# Exploring a nanobody's interface with a PadR protein

The target is a transcription regulator PadR N-terminal domain-containing protein from the Terrabacteria group.

Target sequence: MDTQRKKGLLDICVLSVLKQGPSYGYLINGEVSKCIEISESTLYPILKRLESTGSLTTYKQEYNGRTRKYYKITDTGIAKIQEFLNEWEEMKQIYTFIEKNSQEGSL

Starting nanobody, numbered sequentially along the chain: EVQLVESGGGLVQPGGSLRLSCAASGFTVEYYYMAWYRQAPGKGRELVAGIDDDGDTNYADSVKGRFTISRDNAKNTLYLQMNSLRPEDTAVYYCAAGPDEYAIHEGAHHWGQGTLVTVSS

All structures and binding outcomes here are computed predictions, and none comes from an experiment.

## The CDR2 aspartates and the target's lysines

Problem: The binder's Asp53 forms salt bridges with target Lys48 and Lys69, while its Pro99 rests on target Tyr44. Would a D53E, P99L variant outcompete the starting design, our initial template?

Solution: No, it is predicted to lose. No reliable pose emerges, so contacts cannot show whether the longer acid or the loss of rigid proline is responsible.

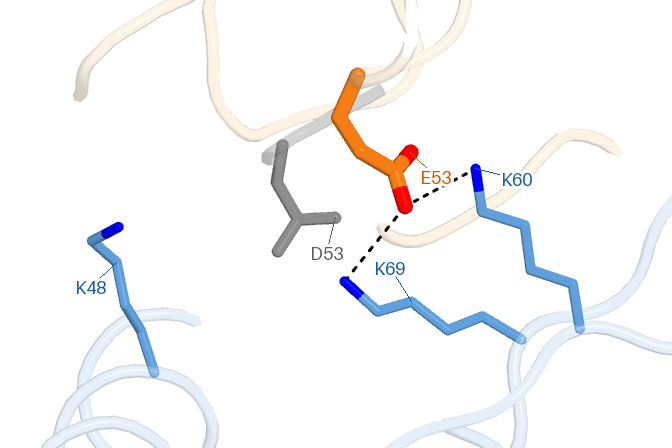
D53E beside target Lys48, Lys60 and Lys69, with the old side chain gray, the new one orange and target residues blue. Throughout, dashed lines are the polar contacts of just the one model drawn; the text goes by what most predictions agree on, which may be fewer bonds.

Problem: Besides pairing with those lysines, the binder's Asp53 sits near the like charge of target Glu51. Does D53G make this a better binder?

Solution: No, the prediction is a worse one, again with an uncertain pose. Glycine removes the charge and loosens the backbone, which may outweigh any relief from repulsion.

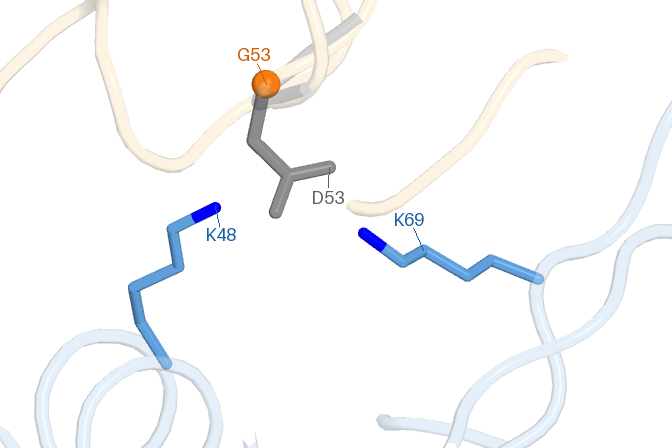
D53G with target Lys48 and Lys69.

## CDR1 and CDR3

Problem: Neither Val29 in the binder's CDR1 nor His109 in its CDR3 touches the target consistently. What would you expect from V29I with H109Q?

Solution: Expect stronger binding, and this variant becomes the template. Neither new residue makes a steady contact, so the interface does not explain the gain, and neither replacement can claim it alone.

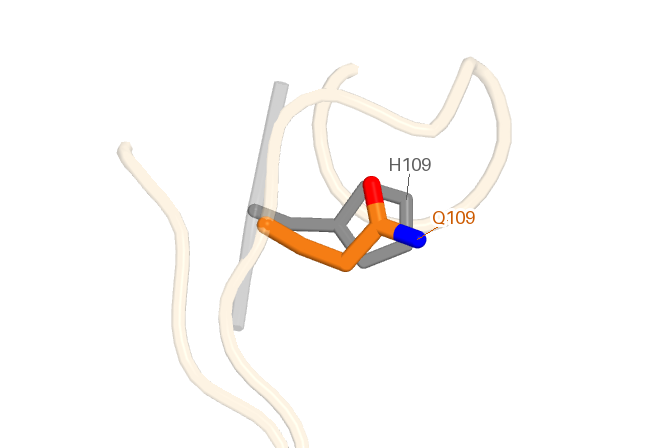
H109Q, with no target residue near enough to draw.

Problem: The binder's Tyr31 lies against target Tyr44, Pro45 and Lys48, and its Pro99 also meets Tyr44. What do Y31M and P99I do to binding?

Solution: They weaken predicted binding greatly, leaving no dependable pose. Both replace rings with open side chains that may fit this target helix less well, though their effects cannot be separated here.

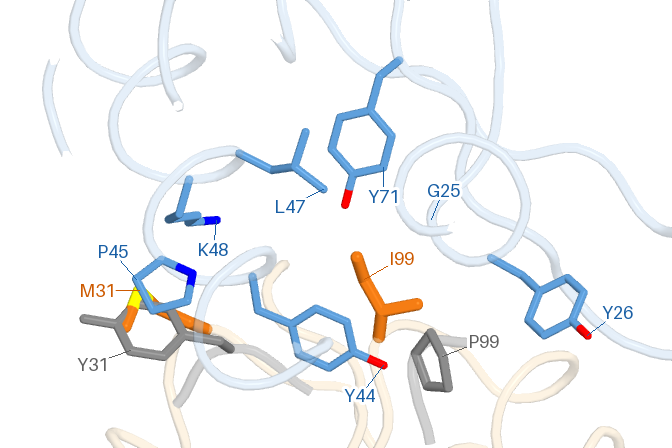
Y31M and P99I amid target residues including Tyr26, Tyr44, Pro45 and Lys48.

## Along the target's basic strands

Problem: The binder's Tyr102 nestles against target Tyr63, Arg66 and Arg68 and pairs its backbone with that of Thr67. Binder His105 leans on the same Arg66. Do Y102W and H105Y weaken binding?

Solution: Yes, they are predicted to. Both new rings keep the old contacts, but binder Glu101 loses a salt bridge to target Arg66. The added bulk may disturb that arginine.

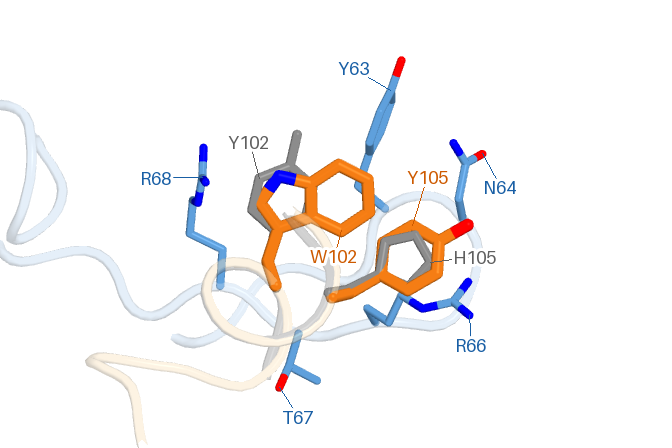
Y102W and H105Y near target Tyr63, Arg66, Thr67 and Arg68.

Problem: The binder's Asp52 forms a salt bridge with target Lys60, and its Pro99 touches target Tyr44. Would a D52E, P99A variant outcompete the template?

Solution: No, it is predicted to lose badly. Ala99 still meets Tyr44, but Glu52 touches Lys60 without a salt bridge, and binder Asp54 loses its bridges to target Lys48 and Lys69. The longer acid may upset CDR2's spacing, although Ala99 could also contribute.

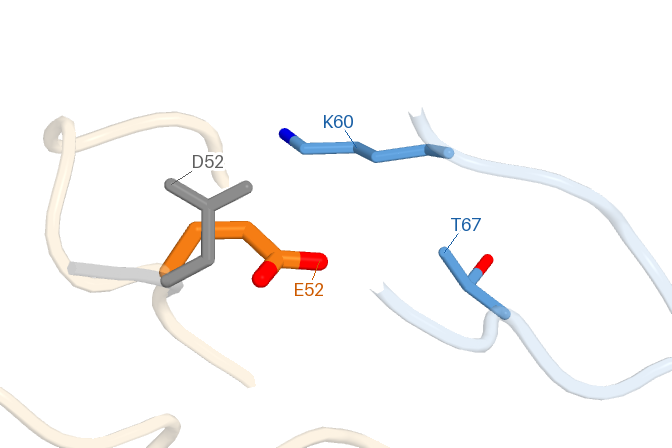
D52E with target Lys60 and Thr67.

Problem: The binder's Asp54 pairs with target Lys48, Lys60 and Lys69, close to Glu51, while its Tyr102 lies against target Tyr63, Arg66 and Arg68. Do D54T and Y102F make a better binder?

Solution: No, a worse one by prediction. Phe102 preserves the tyrosine's contacts, whereas Thr54 only grazes Lys48. The lost charge is the likelier cause, though the pairing leaves that unproven.

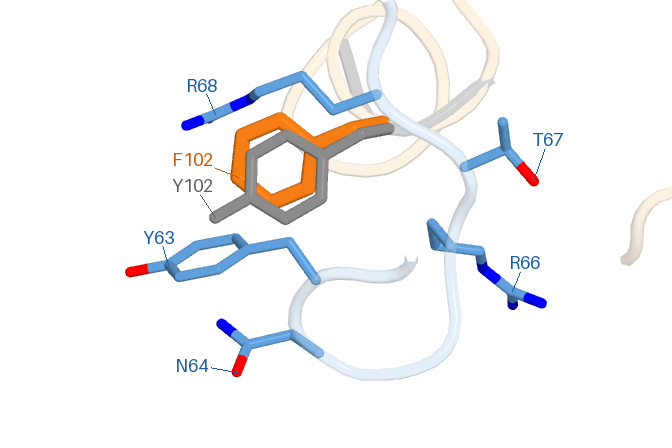
Y102F near target Tyr63, Arg66, Thr67 and Arg68.

Problem: The binder's Ala103 has no lasting contact with the target. What would you expect from A103Y?

Solution: Expect weaker binding. Tyr103 reaches target Tyr24, Tyr26 and Arg68, so added contact alone is not enough. Perhaps accommodating a large neutral ring costs more than its packing returns.

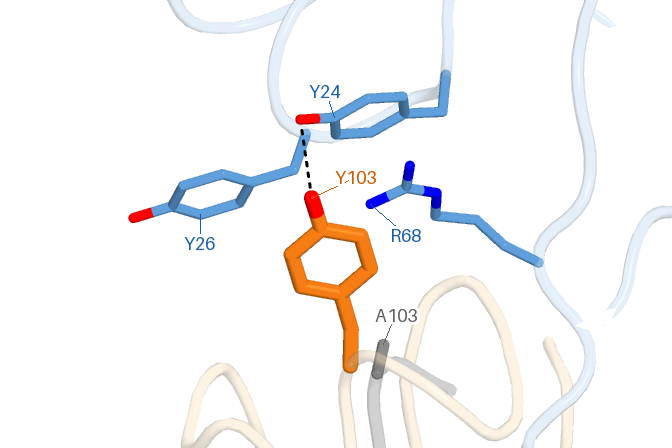
A103Y with target Tyr24, Tyr26 and Arg68.

Problem: The binder's Asp52 pairs with target Lys60, while its Asp100 touches target Arg68 and hydrogen-bonds to the backbone of Lys69. What do D52Y and D100N do to binding?

Solution: They sharply weaken predicted binding, and the binder cannot be placed with confidence. Removing two negative charges that face a positive surface is a plausible cause.

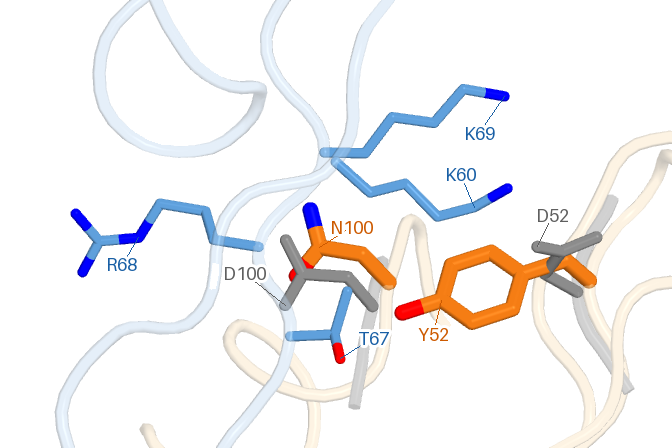
D52Y and D100N with target Lys60, Thr67, Arg68 and Lys69.

Problem: The template still carries Ala103, without a steady partner on the target. Does A103D weaken binding?

Solution: No, it strengthens predicted binding and joins the template. Asp103 forms a salt bridge with target Arg68, and that charge match probably explains the gain. Elsewhere, binder Tyr32 gains a hydrogen bond to the backbone of target Ser41, while binder Glu101 gives up its bridge to target Arg66.

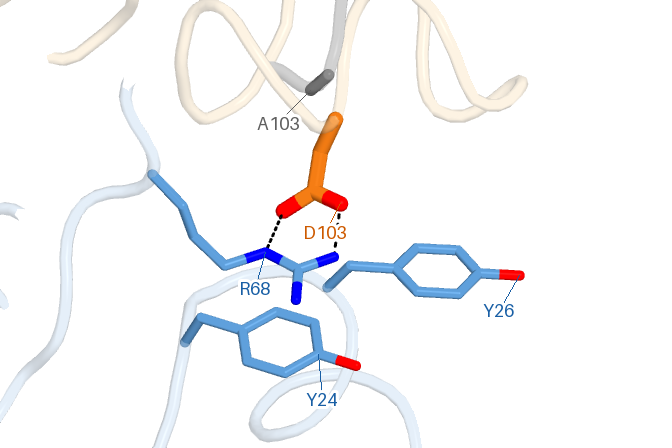
A103D with target Tyr24, Tyr26 and Arg68.

## The binder's aromatic contacts

Problem: The binder's Tyr102 sits against target Tyr63, Arg66 and Arg68, and its His105 hydrogen-bonds to Arg66. Would a Y102E, H105N variant outcompete the template?

Solution: No, it is predicted to fall far behind. Asn105 keeps the histidine's contacts, and Glu102 keeps the backbone bond to target Thr67 but loses the packing against Tyr63 and Arg66. Binder Asp100 and Glu106 gain salt bridges to Arg68, suggesting that extra charge pairs cannot make up for the missing rings.

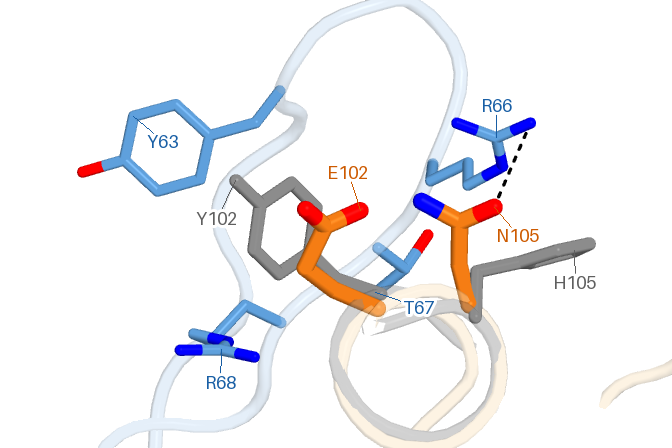
Y102E and H105N with target Tyr63, Arg66, Thr67 and Arg68.

Problem: The binder's Tyr32 touches target Tyr44 and hydrogen-bonds to the backbones of Glu40 and Ser41. Its Tyr102 lies along target Tyr63, Arg66 and Arg68. Do Y32H and Y102F make a better binder?

Solution: No, the prediction is a much worse one, with no trustworthy pose. Histidine may be too short to reach the helix backbone, but Y102F is never tested alone and could share the blame.

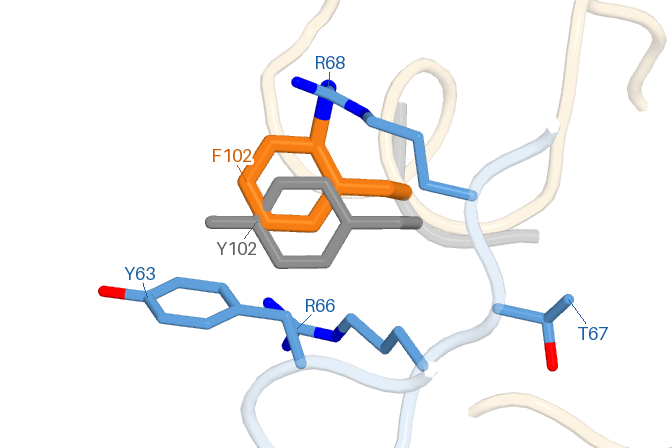
Y102F with target Tyr63, Arg66, Thr67 and Arg68.

## Around the target's Tyr26, Tyr44 and Arg68

Problem: The binder's Ile104 makes no persistent target contact. What would you expect from I104T?

Solution: Expect stronger binding, and this variant becomes the template. Thr104 also lacks a steady contact, but binder Gln109 now touches and hydrogen-bonds to target Tyr44, and the backbone of binder Asp53 bonds to target Lys48. Binder Tyr32 loses its bond to target Glu40. The benefit looks indirect, perhaps because a smaller, polar residue lets CDR3 settle differently.

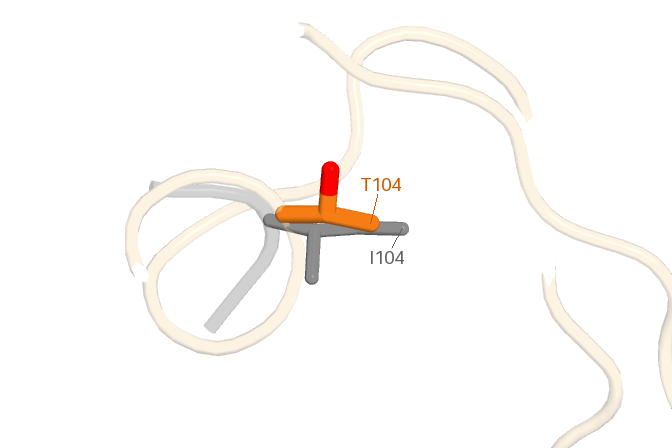
I104T, with no target residue within drawing range.

Problem: The binder's Asp103 now rests against target Tyr24 and Tyr26 while pairing with Arg68. What does D103L do to binding?

Solution: It weakens predicted binding severely. Leu103 holds no steady contact, and binder Asp100 picks up a bridge to Arg68 but loses its bond to the backbone of target Lys69. Leucine branches much as aspartate does, so the site probably depends on the carboxylate more than the shape.

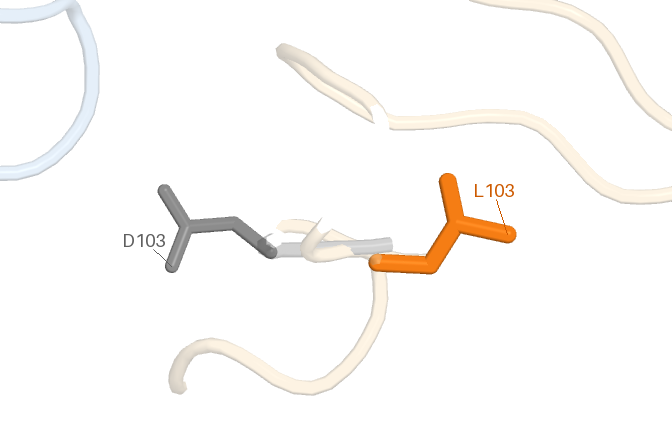
D103L, with the old binder overlaid on the new pose and no target residue close enough to show.

Problem: The binder's Tyr31 spans target Tyr44, Pro45 and Lys48. Does Y31M on its own weaken binding?

Solution: Yes, according to the prediction. Met31 retains Tyr44 and Pro45 but loses Lys48, as does the backbone of binder Asp53, and binder Gln109 stops packing against Tyr44. A broad ring likely covers this helix better than a thin, flexible chain.

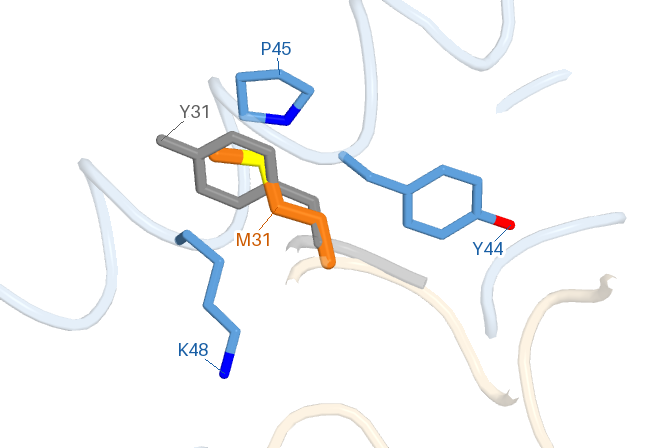
Y31M with target Tyr44, Pro45 and Lys48.

Problem: The binder's Asp103 contacts target Tyr24, Tyr26 and Arg68. Would a D103S variant outcompete the template?

Solution: No, it is expected to lose. Ser103 touches only Tyr26, and binder Gln109 lets go of target Tyr44. A small polar group seems more tolerable than leucine, but it cannot supply the salt bridge.

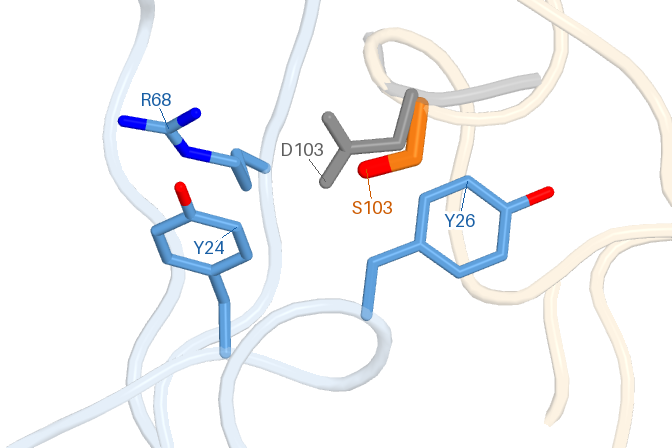
D103S with target Tyr24, Tyr26 and Arg68.

Problem: The binder's Asp103 pairs with target Arg68, and the backbone of its Gly107 hydrogen-bonds to target Tyr26. Do D103P and G107K make a better binder?

Solution: No, a far worse one is predicted. The pose shifts, Pro103 finds no steady partner, and binder Tyr31 slips off target Tyr44. Lys107 lands near Arg68, so the pair probably trades attraction for repulsion, and both replacements may also restrict the loop's shape.

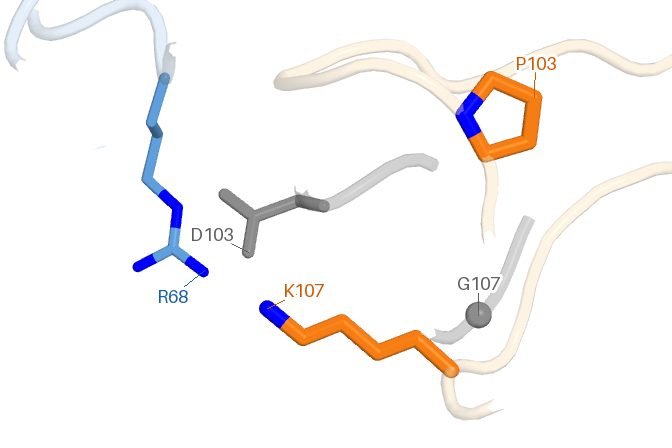
D103P and G107K near target Arg68, with the old binder overlaid on the new pose.

Problem: The binder's Gln109 touches target Tyr26, Glu40 and Tyr44, with a hydrogen bond to Tyr44. What would you expect from Q109G?

Solution: Expect roughly unchanged binding, so the template keeps Gln109. Gly109 makes no steady contact, and binder Pro99 and Gly107 lose target Tyr26. However, binder Ala108 now meets Tyr26 and binder His110 packs against target Glu40, which may compensate.

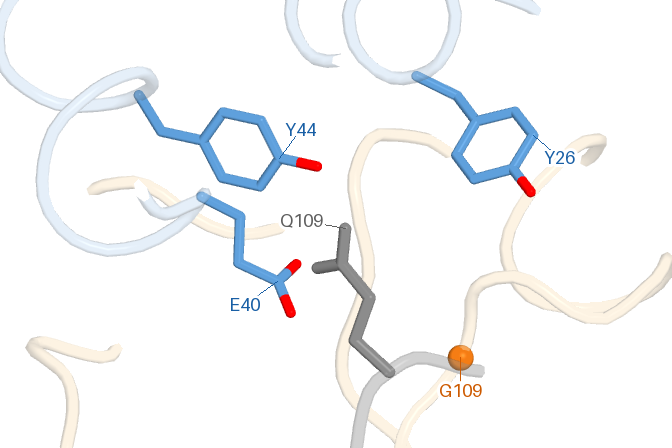
Q109G with target Tyr26, Glu40 and Tyr44.

## The whole interface

The best design carries V29I, A103D, I104T and H109Q. It is predicted to bind far better than the starting nanobody, with a confidently modelled interface.

Final sequence: EVQLVESGGGLVQPGGSLRLSCAASGFTIEYYYMAWYRQAPGKGRELVAGIDDDGDTNYADSVKGRFTISRDNAKNTLYLQMNSLRPEDTAVYYCAAGPDEYDTHEGAQHWGQGTLVTVSS

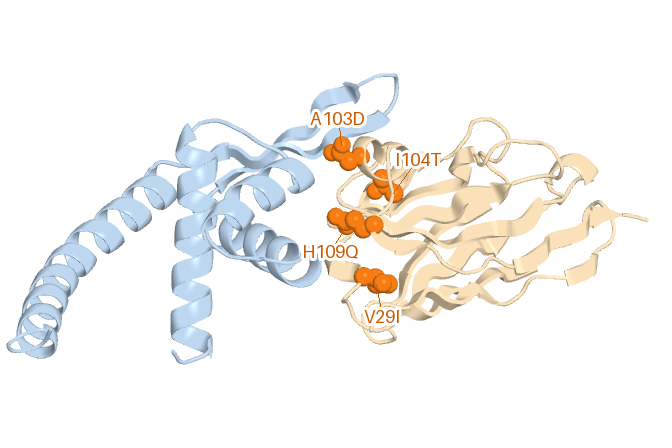
The final complex, with the target pale blue, the binder pale orange and side chains that differ from the start as orange spheres.

The predictions favor short acids facing this target's positive charges. In CDR2, that means keeping Asp52, Asp53 and Asp54 against target Lys48, Lys60 and Lys69. Binder Asp56 also pairs with Lys60 but is untested. In CDR3, the clearest preference is Asp103 opposite target Arg68, where alanine, tyrosine, leucine and serine all fare worse.

They also favor keeping the binder's rings: Tyr31, Tyr32 and Pro99 around target Tyr44, and Tyr102 and His105 around target Arg66. Only Tyr31 is tested alone. Binder Asp100, Glu101 and Tyr102 hydrogen-bond to the backbone of the target's strand, an arrangement that looks worth preserving. Binder position 104 prefers threonine to isoleucine despite making no steady contact, while position 109 accepts glutamine or glycine about equally.

The changes to avoid, on these predictions, are neutralizing or lengthening the interface aspartates, removing or enlarging the contacting rings, and placing a positive charge near target Arg68, although several of those warnings rest on paired replacements.